# Antibody Fv mutations against an Activator of Hsp90 ATPase 1 family protein

A strand-borne tryptophan, together with a tyrosine and a histidine, marked the site on this target, an Activator of Hsp90 ATPase 1 family protein from Rhodobacterales. Loops and helices supplied several acidic residues. All structures were modelled, so every effect on binding is a prediction rather than a measurement.

Target sequence: MVDETHTGRLEIQRRYPHPVDRVFQAWTDAEHVKPWWGPADFTATQFENDFREGGAWRAVIVGPDGHSYGQSGRYTRIEANRLIAFTFRWDEDDAPDTEITVGFAPEGDRTLVTFRQSPFRDDESRTSHEAGWRECLDRLGARLGEGRR

Starting Fv: VH: EVQLQESGPSLVKPSQTLSLTCSVTGDSSPYYVYSWIRKFPGNKLEYMGYIGYAGLTYYHPSLKSRISITRDTSKNQYYLQLNSVTTEDTATYYCARGLLEYWGQGTSVTVSS VL: DIVLTQSPATLSVTPGDSVSLSCRASQSVGNYLHWYQQKSHESPRLLIKYASQLMSGIPSRFSGSGSGTDFTLSINSVETEDFGMYFCQQSYTKIFTFGGGTKLEIK

A model of the two together, with the target as the first chain:
């Protein structure tokens, strides 16, 4: 049933003023991911991953009201400096997993990131995830800027 | 400051669906959790369930077969539906935000033929 | 479900008395235990969160203590506005549960 919700997909692009290997590396190690993981005003209190194809990942994010949300999945493809694909689920939800792909393309000294996620069961879920990921990817950009000191 | 207010019918017949609306004004966000709680005659409180970030819901197991909590974030409204009501569903219904620090004023619902 | 047992069910006192209300959990809830006051025709008001943290705007005559399974709400020198129902609530599990309440009434 995955492709029956093709219109229920999201795509976000971001350009970061950093080389592709640095932008990619921000996704690989839990220590590097945790500080920027989640929407604005959320805090990732746990992030763990076995960064390899077939490896599991797991996170807990805490919202502005203190409510916690568990997330998990598995890496399905890893192409160094080009692509990370992984499954995503909310631990509290019965819905089927979605798949996320993160594409990395060098543009001179900069990197174009293309973030995709599908399939969503309905438009509210897609819209909520898109809003959250846009904020999350902005946090990634801010985090990358801190490291240039 | 956030304000919550429940609205809906005060009388519902057995076997019908109870539908309530929680309207939120002030400091509202789709990132907050909104819960429904009811108080039975005799002062017993029951947590019914919540809707949170990304539209995630969780329901009391005893209600799971007949409860639905939904929202319209463009209107800052949160909805409770309880199907197939009986007289045992007679209660005051509240909505609340977060870890229950903000409550609406409550709405009294009687289930009677 | 985690059962919260409150005692006594009713507590009759004179203003100026100091009182303690008990809440016992059927299993440990750590410090994820909260206290509410509900006066007639009002919604519940959060008094204390996480066993002992007094909410802003709540008089200092209220205090909470305990952890694990046994919790106490204390009111030093009860005032006339304190009469009403008091509930404990746990947030250790996703489905919150409430105690049966203690009615604090004038003697």
């Amino acid at each position: 049933m995955v492709d029956e919700t093709h219109t229920g997909r999201l795509e976000i692009q971001r350009r970061y003023p950093h080389p592709v290997d640095r932008v990619f590396q921000a996704w690989t190690d839990a220590e590097h991911v945790k500080p920027w993981w989640g929407p604005a005003d959320f805090t990732a209190t746990q992030f763990e991953n076995d960064f390899r194809e077939g490896g599991a990942w797991r996170a807990v994010i805490v919202g502005p009201d203190g409510h916690s949300y568990g997330q998990s999945g598995r890496y399905t493809r890893i192409e160094a400096n080009r692509l990370i694909a992984f499954t995503f689920r909310w631990d509290e939800d019965d819905a089927p997993d979605t798949e996320i792909t993160v594409g990395f393309a060098p543009e001179g000294d900069r990197t174009l990131v293309t973030f995709r996620q599908s399939p969503f069961r309905d438009d509210e879920s897609r819209t909520s995830h898109e809003a959250g990921w846009r904020e999350c990817l902005d946090r990634l950009g801010a985090r990358l800027g801190e490291g240039r000191r | 400051e956030v304000q919550l207010q429940e609205s809906g019918p005060s009388l519902v017949k057995p076997s019908q669906t109870l539908s309530l609306t929680c309207s939120v004004t002030g400091d509202s966000s789709p990132y907050y959790v909104y819960s429904w709680i009811r108080k039975f005659p005799g002062n017993k409180l029951e947590y019914m369930g919540y809707i949170g970030y990304a539209g995630l819901t969780y329901y009391h197991p005893s209600l799971k077969s007949r409860i639905s909590i939904t929202r319209d974030t463009s209107k800052n409204q949160y909805y409770l539906q309880l199907n197939s009501v009986t007289t045992e569903d007679t209660a005051t219904y509240y909505c609340a935000r977060g870890l229950l620090e903000y409550w609406g004023q409550g709405t009294s619902v009687t289930v009677s033929s | 479900d985690i059962v919260l047992t409150q005692s006594p069910a009713t507590l009759s006192v004179t203003p100026g008395d100091s009182v303690s209300l008990s809440c016992r959990a059927s299993q440990s809830v750590g410090n994820y235990l909260h206290w509410y006051q509900q006066k007639s025709h009002e919604s519940p008001r959060l008094l204390i969160k996480y066993a002992s943290q007094l909410m802003s705007g709540i008089p200092s005559r209220f205090s909470g203590s305990g952890s694990g399974t046994d919790f106490t709400l204390s009111i030093n020198s009860v005032e006339t506005e304190d009469f009403g129902m008091y509930f404990c609530q746990q947030s250790y599990t996703k489905i919150f549960t409430f105690g049966g309440g203690t009615k604090l009434e004038i003697k």

Numbering is sequential along each chain. Binder residues carry VH or VL, and unprefixed residues belong to the target. Each candidate was compared with the parent, the best design up to that point.

## VH Y50W and VH L56Y

The predicted consequence of VH Y50W with VH L56Y was greatly weakened binding. In the parent, VH Y50 packed against and hydrogen-bonded to H67, while VH L56 lay against Y69, W90 and D93. The candidate could not be placed reliably, so its contacts were unknown. Both side chains grew, possibly crowding the strands.

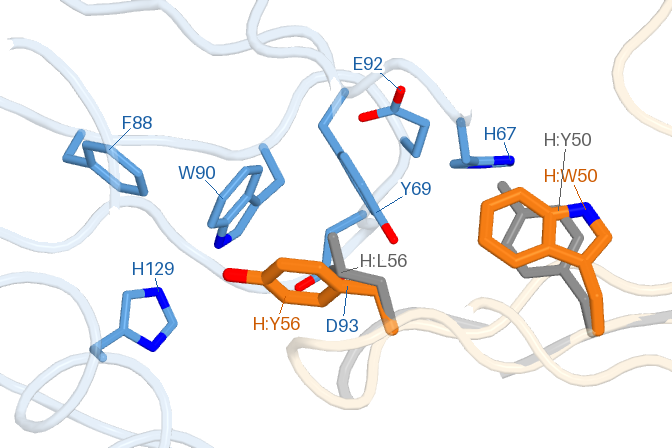
VH Y50W and VH L56Y overlaid on the parent's pose near H67, Y69 and W90, with old side chains gray, new ones orange and target residues blue. Dashes in these pictures mark polar contacts in a single prediction; a bond that most other predictions lack is treated as absent in the text.

## VH Y31H and VL L54S

Carrying VH Y31H and VL L54S, the binder was predicted to bind more readily. VH Y31 had touched P39, F42 and P64 and both packed against and hydrogen-bonded to E135. The smaller histidine kept F42 and P64 and hydrogen-bonded to D41 and the A40 backbone, which plausibly suited this loop. VL position 54 made no lasting contact before or after, and VH R71 lost its packing against E124. The candidate became the parent.

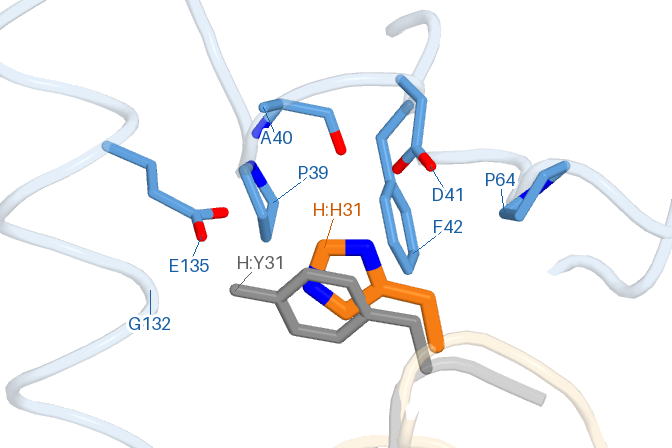
VH Y31H beside A40, D41, F42, P64 and E135.

## VH H31K and VH Y53V

Modelled with the target, the VH H31K and VH Y53V candidate appeared a far weaker binder. No dependable pose emerged. Besides replacing the histidine at the A40–D41 loop, it removed the VH Y53 ring, which had contacted P39, F42, Y69 and W90. Valine was probably too short to span that surface.

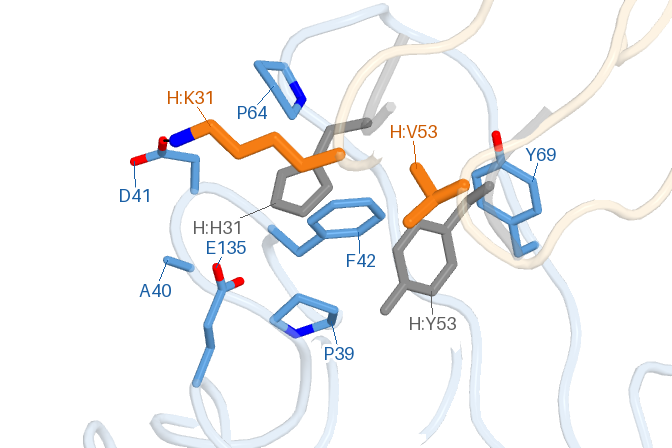
VH H31K and VH Y53V near A40, D41, F42 and Y69.

## VH V33R and VH G98S

VH V33R with VH G98S sent predicted binding far below the parent's. In CDR-H1, VH V33 had rested on H67 and hydrogen-bonded to D65 through its backbone, while VH G98 only grazed D65. Arginine might have complemented that aspartate, but its bulk may not have fitted. The pose was too uncertain to tell.

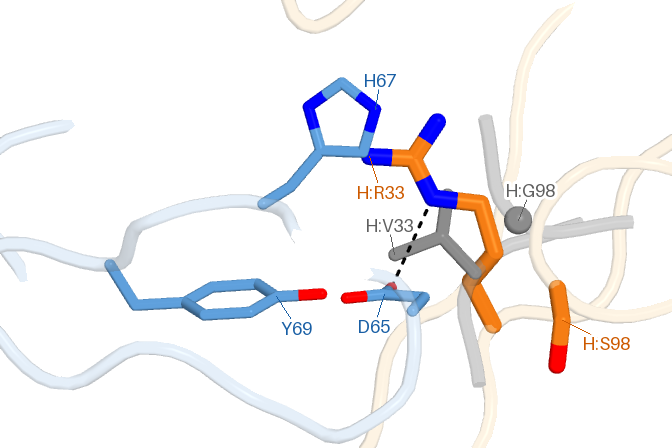
VH V33R and VH G98S near D65, H67 and Y69.

## VH V33I and VH L99E

VH V33I with VH L99E resulted in much weaker predicted binding. No reliable complex formed in the model. Isoleucine added only one carbon beside H67, whereas glutamate put a negative charge where VH L99 had brushed D65. Either a tight fit or charge repulsion could have contributed.

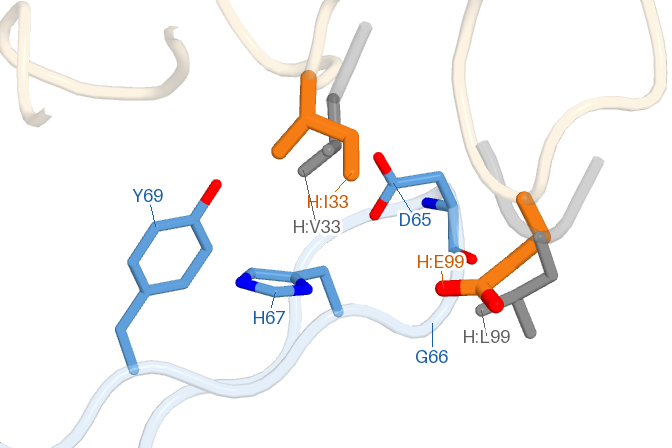
VH V33I and VH L99E near D65, G66 and H67.

## VH Y53K and VH L56I

With VH Y53K and VH L56I, the binder was expected to bind far less readily. Its placement was unresolved. Both original CDR-H2 residues had packed against Y69 and W90. Lysine lacked a flat aromatic face and isoleucine branched closer to the backbone, so either may have matched those rings poorly.

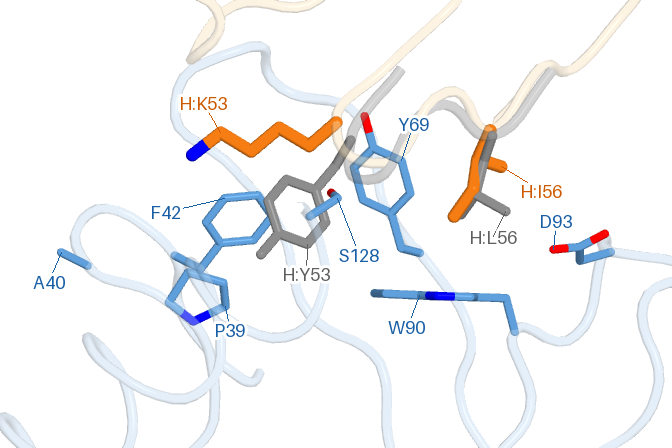
VH Y53K and VH L56I near F42, Y69 and W90.

## VH Y32I and VH L99D

The candidate bearing VH Y32I and VH L99D looked much weaker in the model. It yielded no trustworthy pose. The aromatic ring that had covered P64 and D65 was gone, and an acid again replaced the leucine near D65, where it could have been repelled.

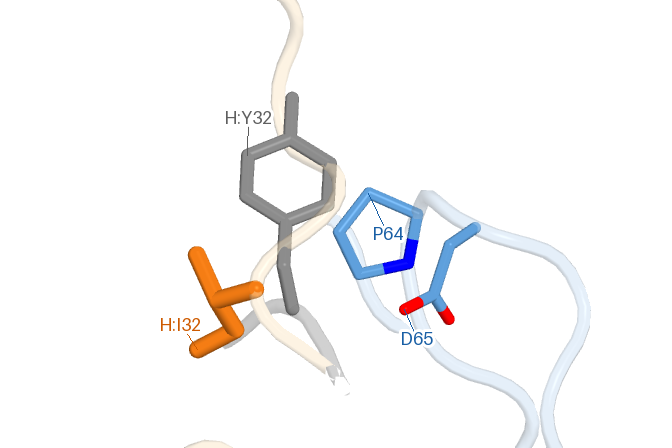
VH Y32I overlaid on the parent's pose beside P64 and D65.

## VH Y53W and VH L99A

VH Y53W with VH L99A put computed binding sharply down against the parent. Its orientation on the target remained uncertain. Tryptophan preserved aromatic character but may have been too large for the space among P39, F42, Y69 and W90. Alanine also shortened the side chain near D65.

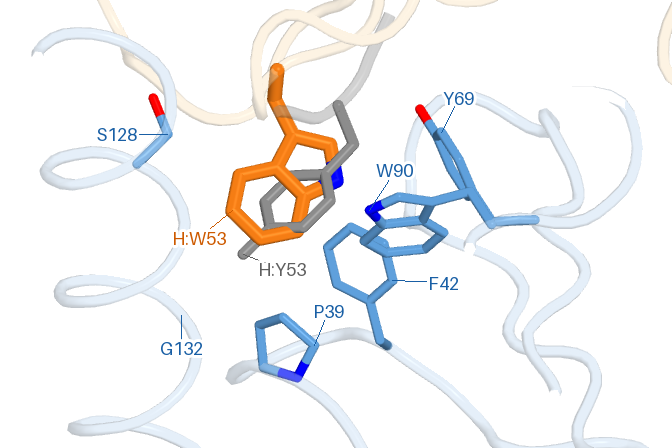
VH Y53W among P39, F42, Y69 and W90.

## VH L99I and VL F96E

The predicted consequence of VH L99I with VL F96E was strengthened binding. Isoleucine only skimmed D65, as leucine had, and VL position 96 had no persistent target contact in either form. The contacts did not explain the gain. Both mutations were carried forward.

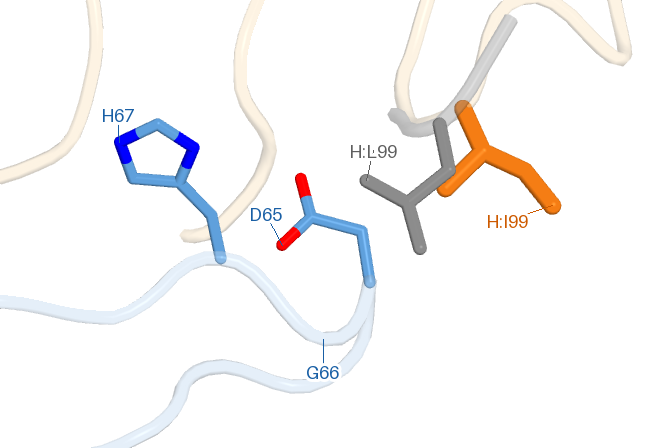
VH L99I beside D65, G66 and H67.

## VH H31K and VH G52A

Given VH H31K and VH G52A, the binder was predicted to engage the target more readily. Lysine gave up the D41 hydrogen bond, retained the A40 backbone bond and the F42 and P64 packing, and formed a salt bridge with E135. The new alanine methyl packed against Y69, which glycine had scarcely reached. Either change could have helped, and this candidate became the parent. The result also suggested that VH Y53V had driven the earlier loss involving VH H31K.

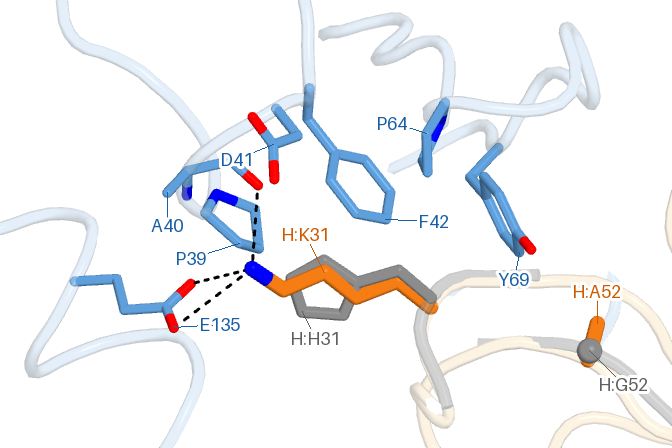
VH H31K and VH G52A with A40, F42, P64, Y69 and E135.

## VH Y50A and VH A52H

In the modelled complex, the VH Y50A and VH A52H candidate seemed a weaker binder. Truncating VH Y50 removed its packing against H67. Histidine packed against and hydrogen-bonded to Y69, and VL K94 bonded to the S68 backbone. However, VH L56 lost Y69, as did the VH Y53 backbone hydrogen bond, suggesting that the new ring displaced its neighbours.

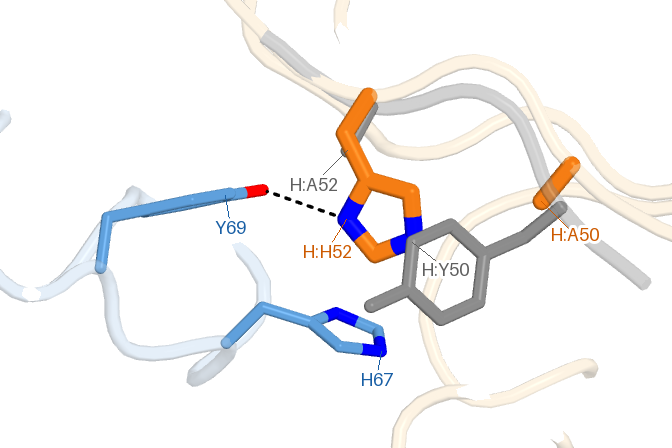
VH Y50A and VH A52H beside H67 and Y69.

## VH Y32S and VH L56F

VH Y32S with VH L56F left predicted binding far below the parent's. Serine kept D65 but lost P64. Phenylalanine retained leucine's partners and added E92, yet VH Y53 no longer packed against W90. The added contact apparently did not offset the lost ring packing.

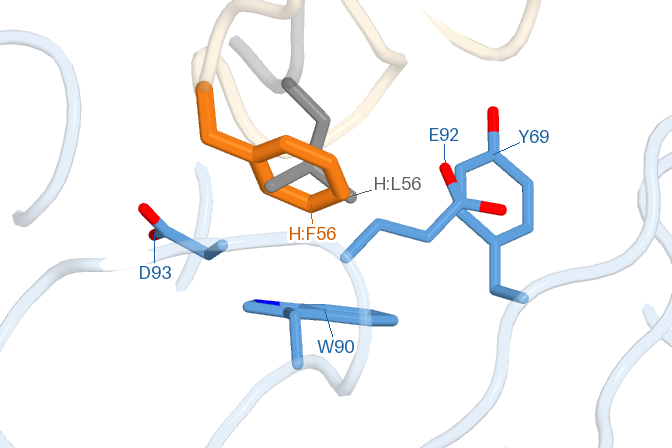
VH L56F beside Y69, W90, E92 and D93.

## VH K31Y and VH E101G

VH K31Y with VH E101G led to a large drop in predicted binding. The restored tyrosine regained P39 and packed against E135, but replaced the salt bridge with a hydrogen bond and lost the A40 backbone bond. VH Y53 gained a hydrogen bond to the S128 backbone. VH position 101 had no stable target contact either way, although glycine may have loosened CDR-H3, so the loss could not be assigned to tyrosine alone.

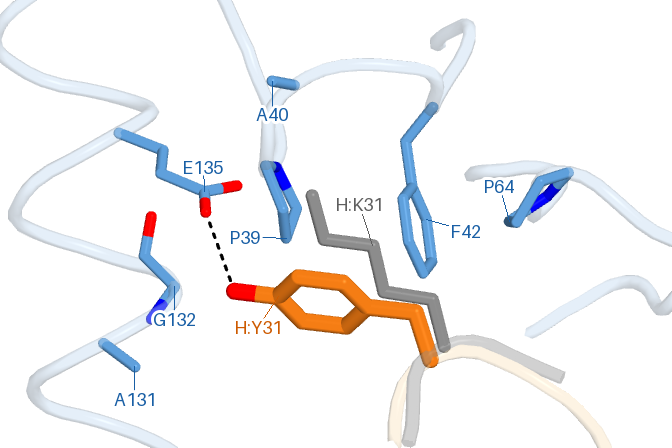
VH K31Y near P39, A40, F42, P64 and E135.

## VH P30T and VH V33P

With VH P30T and VH V33P, the binder was expected to bind much less readily. VH position 30 remained without a steady partner. Proline packed against D65 and H67 but, having no amide hydrogen, could not donate a backbone hydrogen bond to D65. VH I99 moved into contact with D65, while VH Y53 lost its backbone bond to Y69. The missing bonds probably outweighed the added packing.

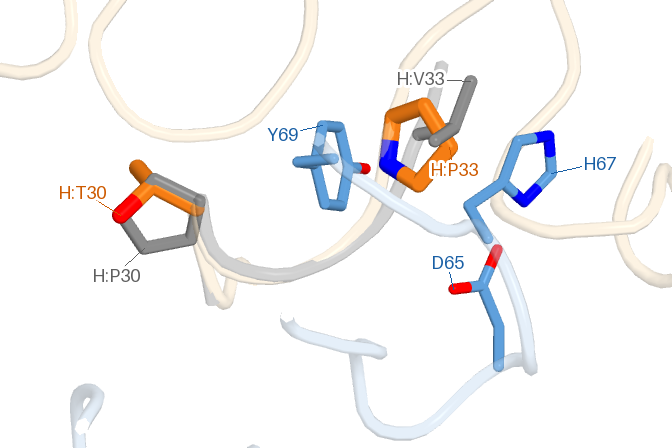
VH P30T and VH V33P near D65, H67 and Y69.

## VH A52K and VH A54S

The VH A52K and VH A54S candidate was modelled as a weaker binder. Lysine kept Y69 and hydrogen-bonded to the S68 backbone, while serine added Y69 to alanine's W90 contact. VH L56 left Y69 and W90 and touched E92, VH Y58 hydrogen-bonded to E92, and VH Y50 lost H67. As with histidine, a larger residue at VH position 52 seemed to disturb the surrounding packing.

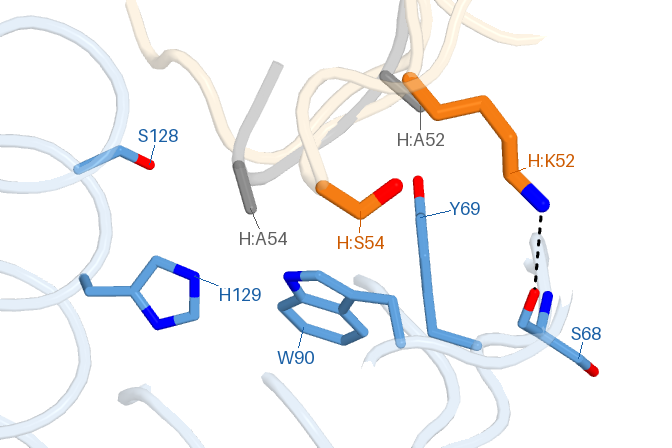
VH A52K and VH A54S near S68, Y69 and W90.

## VH K31L and VH V33M

VH K31L with VH V33M took computed binding far down from the parent. No credible pose was obtained. Leucine could supply neither a charge for E135 nor a side-chain hydrogen bond, and methionine may have been too long beside H67.

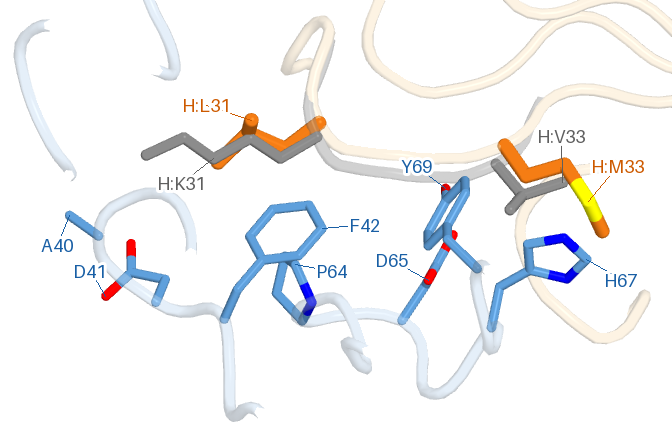
VH K31L and VH V33M near A40, F42, D65 and H67.

## VH Y53L and VH L56A

The predicted consequence of VH Y53L with VH L56A was severely weakened binding. The model did not settle on a convincing arrangement. Both substitutions were hydrophobic but smaller, and probably left Y69 and W90 poorly covered.

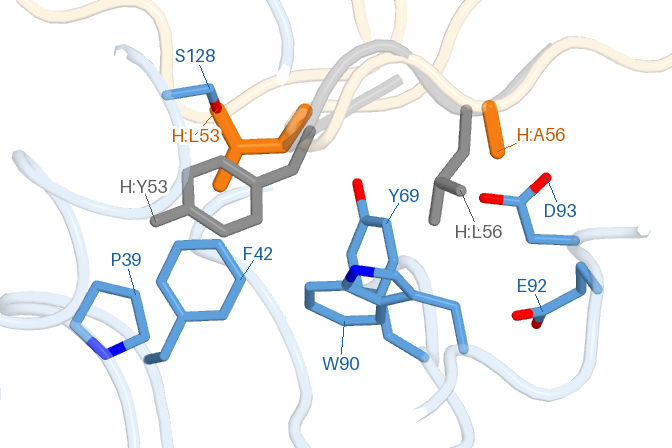
VH Y53L and VH L56A overlaid on the parent's pose near F42, Y69 and W90.

## The best design

The best design differed from the start by VH Y31K, VH G52A, VH L99I, VL L54S and VL F96E. Its predicted binding was far stronger, and its interface was modelled with confidence.

Final Fv: VH: EVQLQESGPSLVKPSQTLSLTCSVTGDSSPKYVYSWIRKFPGNKLEYMGYIAYAGLTYYHPSLKSRISITRDTSKNQYYLQLNSVTTEDTATYYCARGILEYWGQGTSVTVSS VL: DIVLTQSPATLSVTPGDSVSLSCRASQSVGNYLHWYQQKSHESPRLLIKYASQSMSGIPSRFSGSGSGTDFTLSINSVETEDFGMYFCQQSYTKIETFGGGTKLEIK

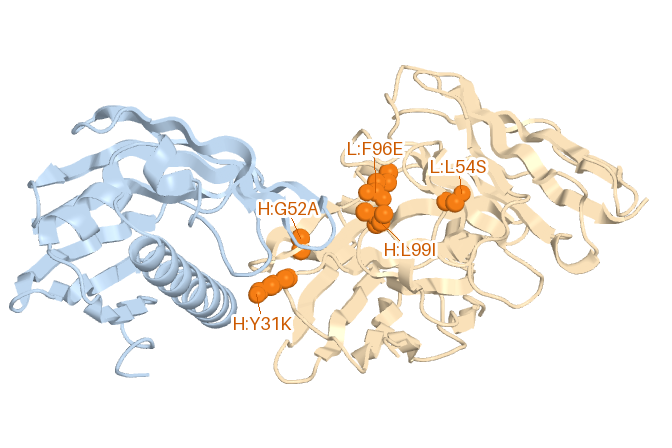
The whole final complex, with the target pale blue, the binder pale orange and side chains differing from the start as orange spheres.

## What the target wanted from a binder

The predictions favored an interface carried by CDR-H1 and CDR-H2, although pairing of mutations made each preference an inference. VH Y53 spanned P39, F42, Y69 and W90 and bonded to Y69 through its backbone. Small alanines at VH positions 52 and 54 and the medium-sized VH L56 completed the cover over Y69 and W90. VH Y32 lay over P64 and D65, VH Y50 and the compact VH V33 met H67, and the VH V33 backbone bonded to D65.

At VH position 31, the models favored a polar side chain able to reach the A40 backbone and a nearby acid, with lysine pairing with E135 in the best design. VH R71 formed a further salt bridge with E124, and VL K94 touched E92.

The predictions argued against replacing VH Y32, VH V33, VH Y50, VH Y53 or VH L56, even conservatively where that was tried, and against bulk at VH position 52 or an acid at VH position 99 near D65. New hydrogen bonds did not appear to compensate for disturbed packing on the target's aromatic rings.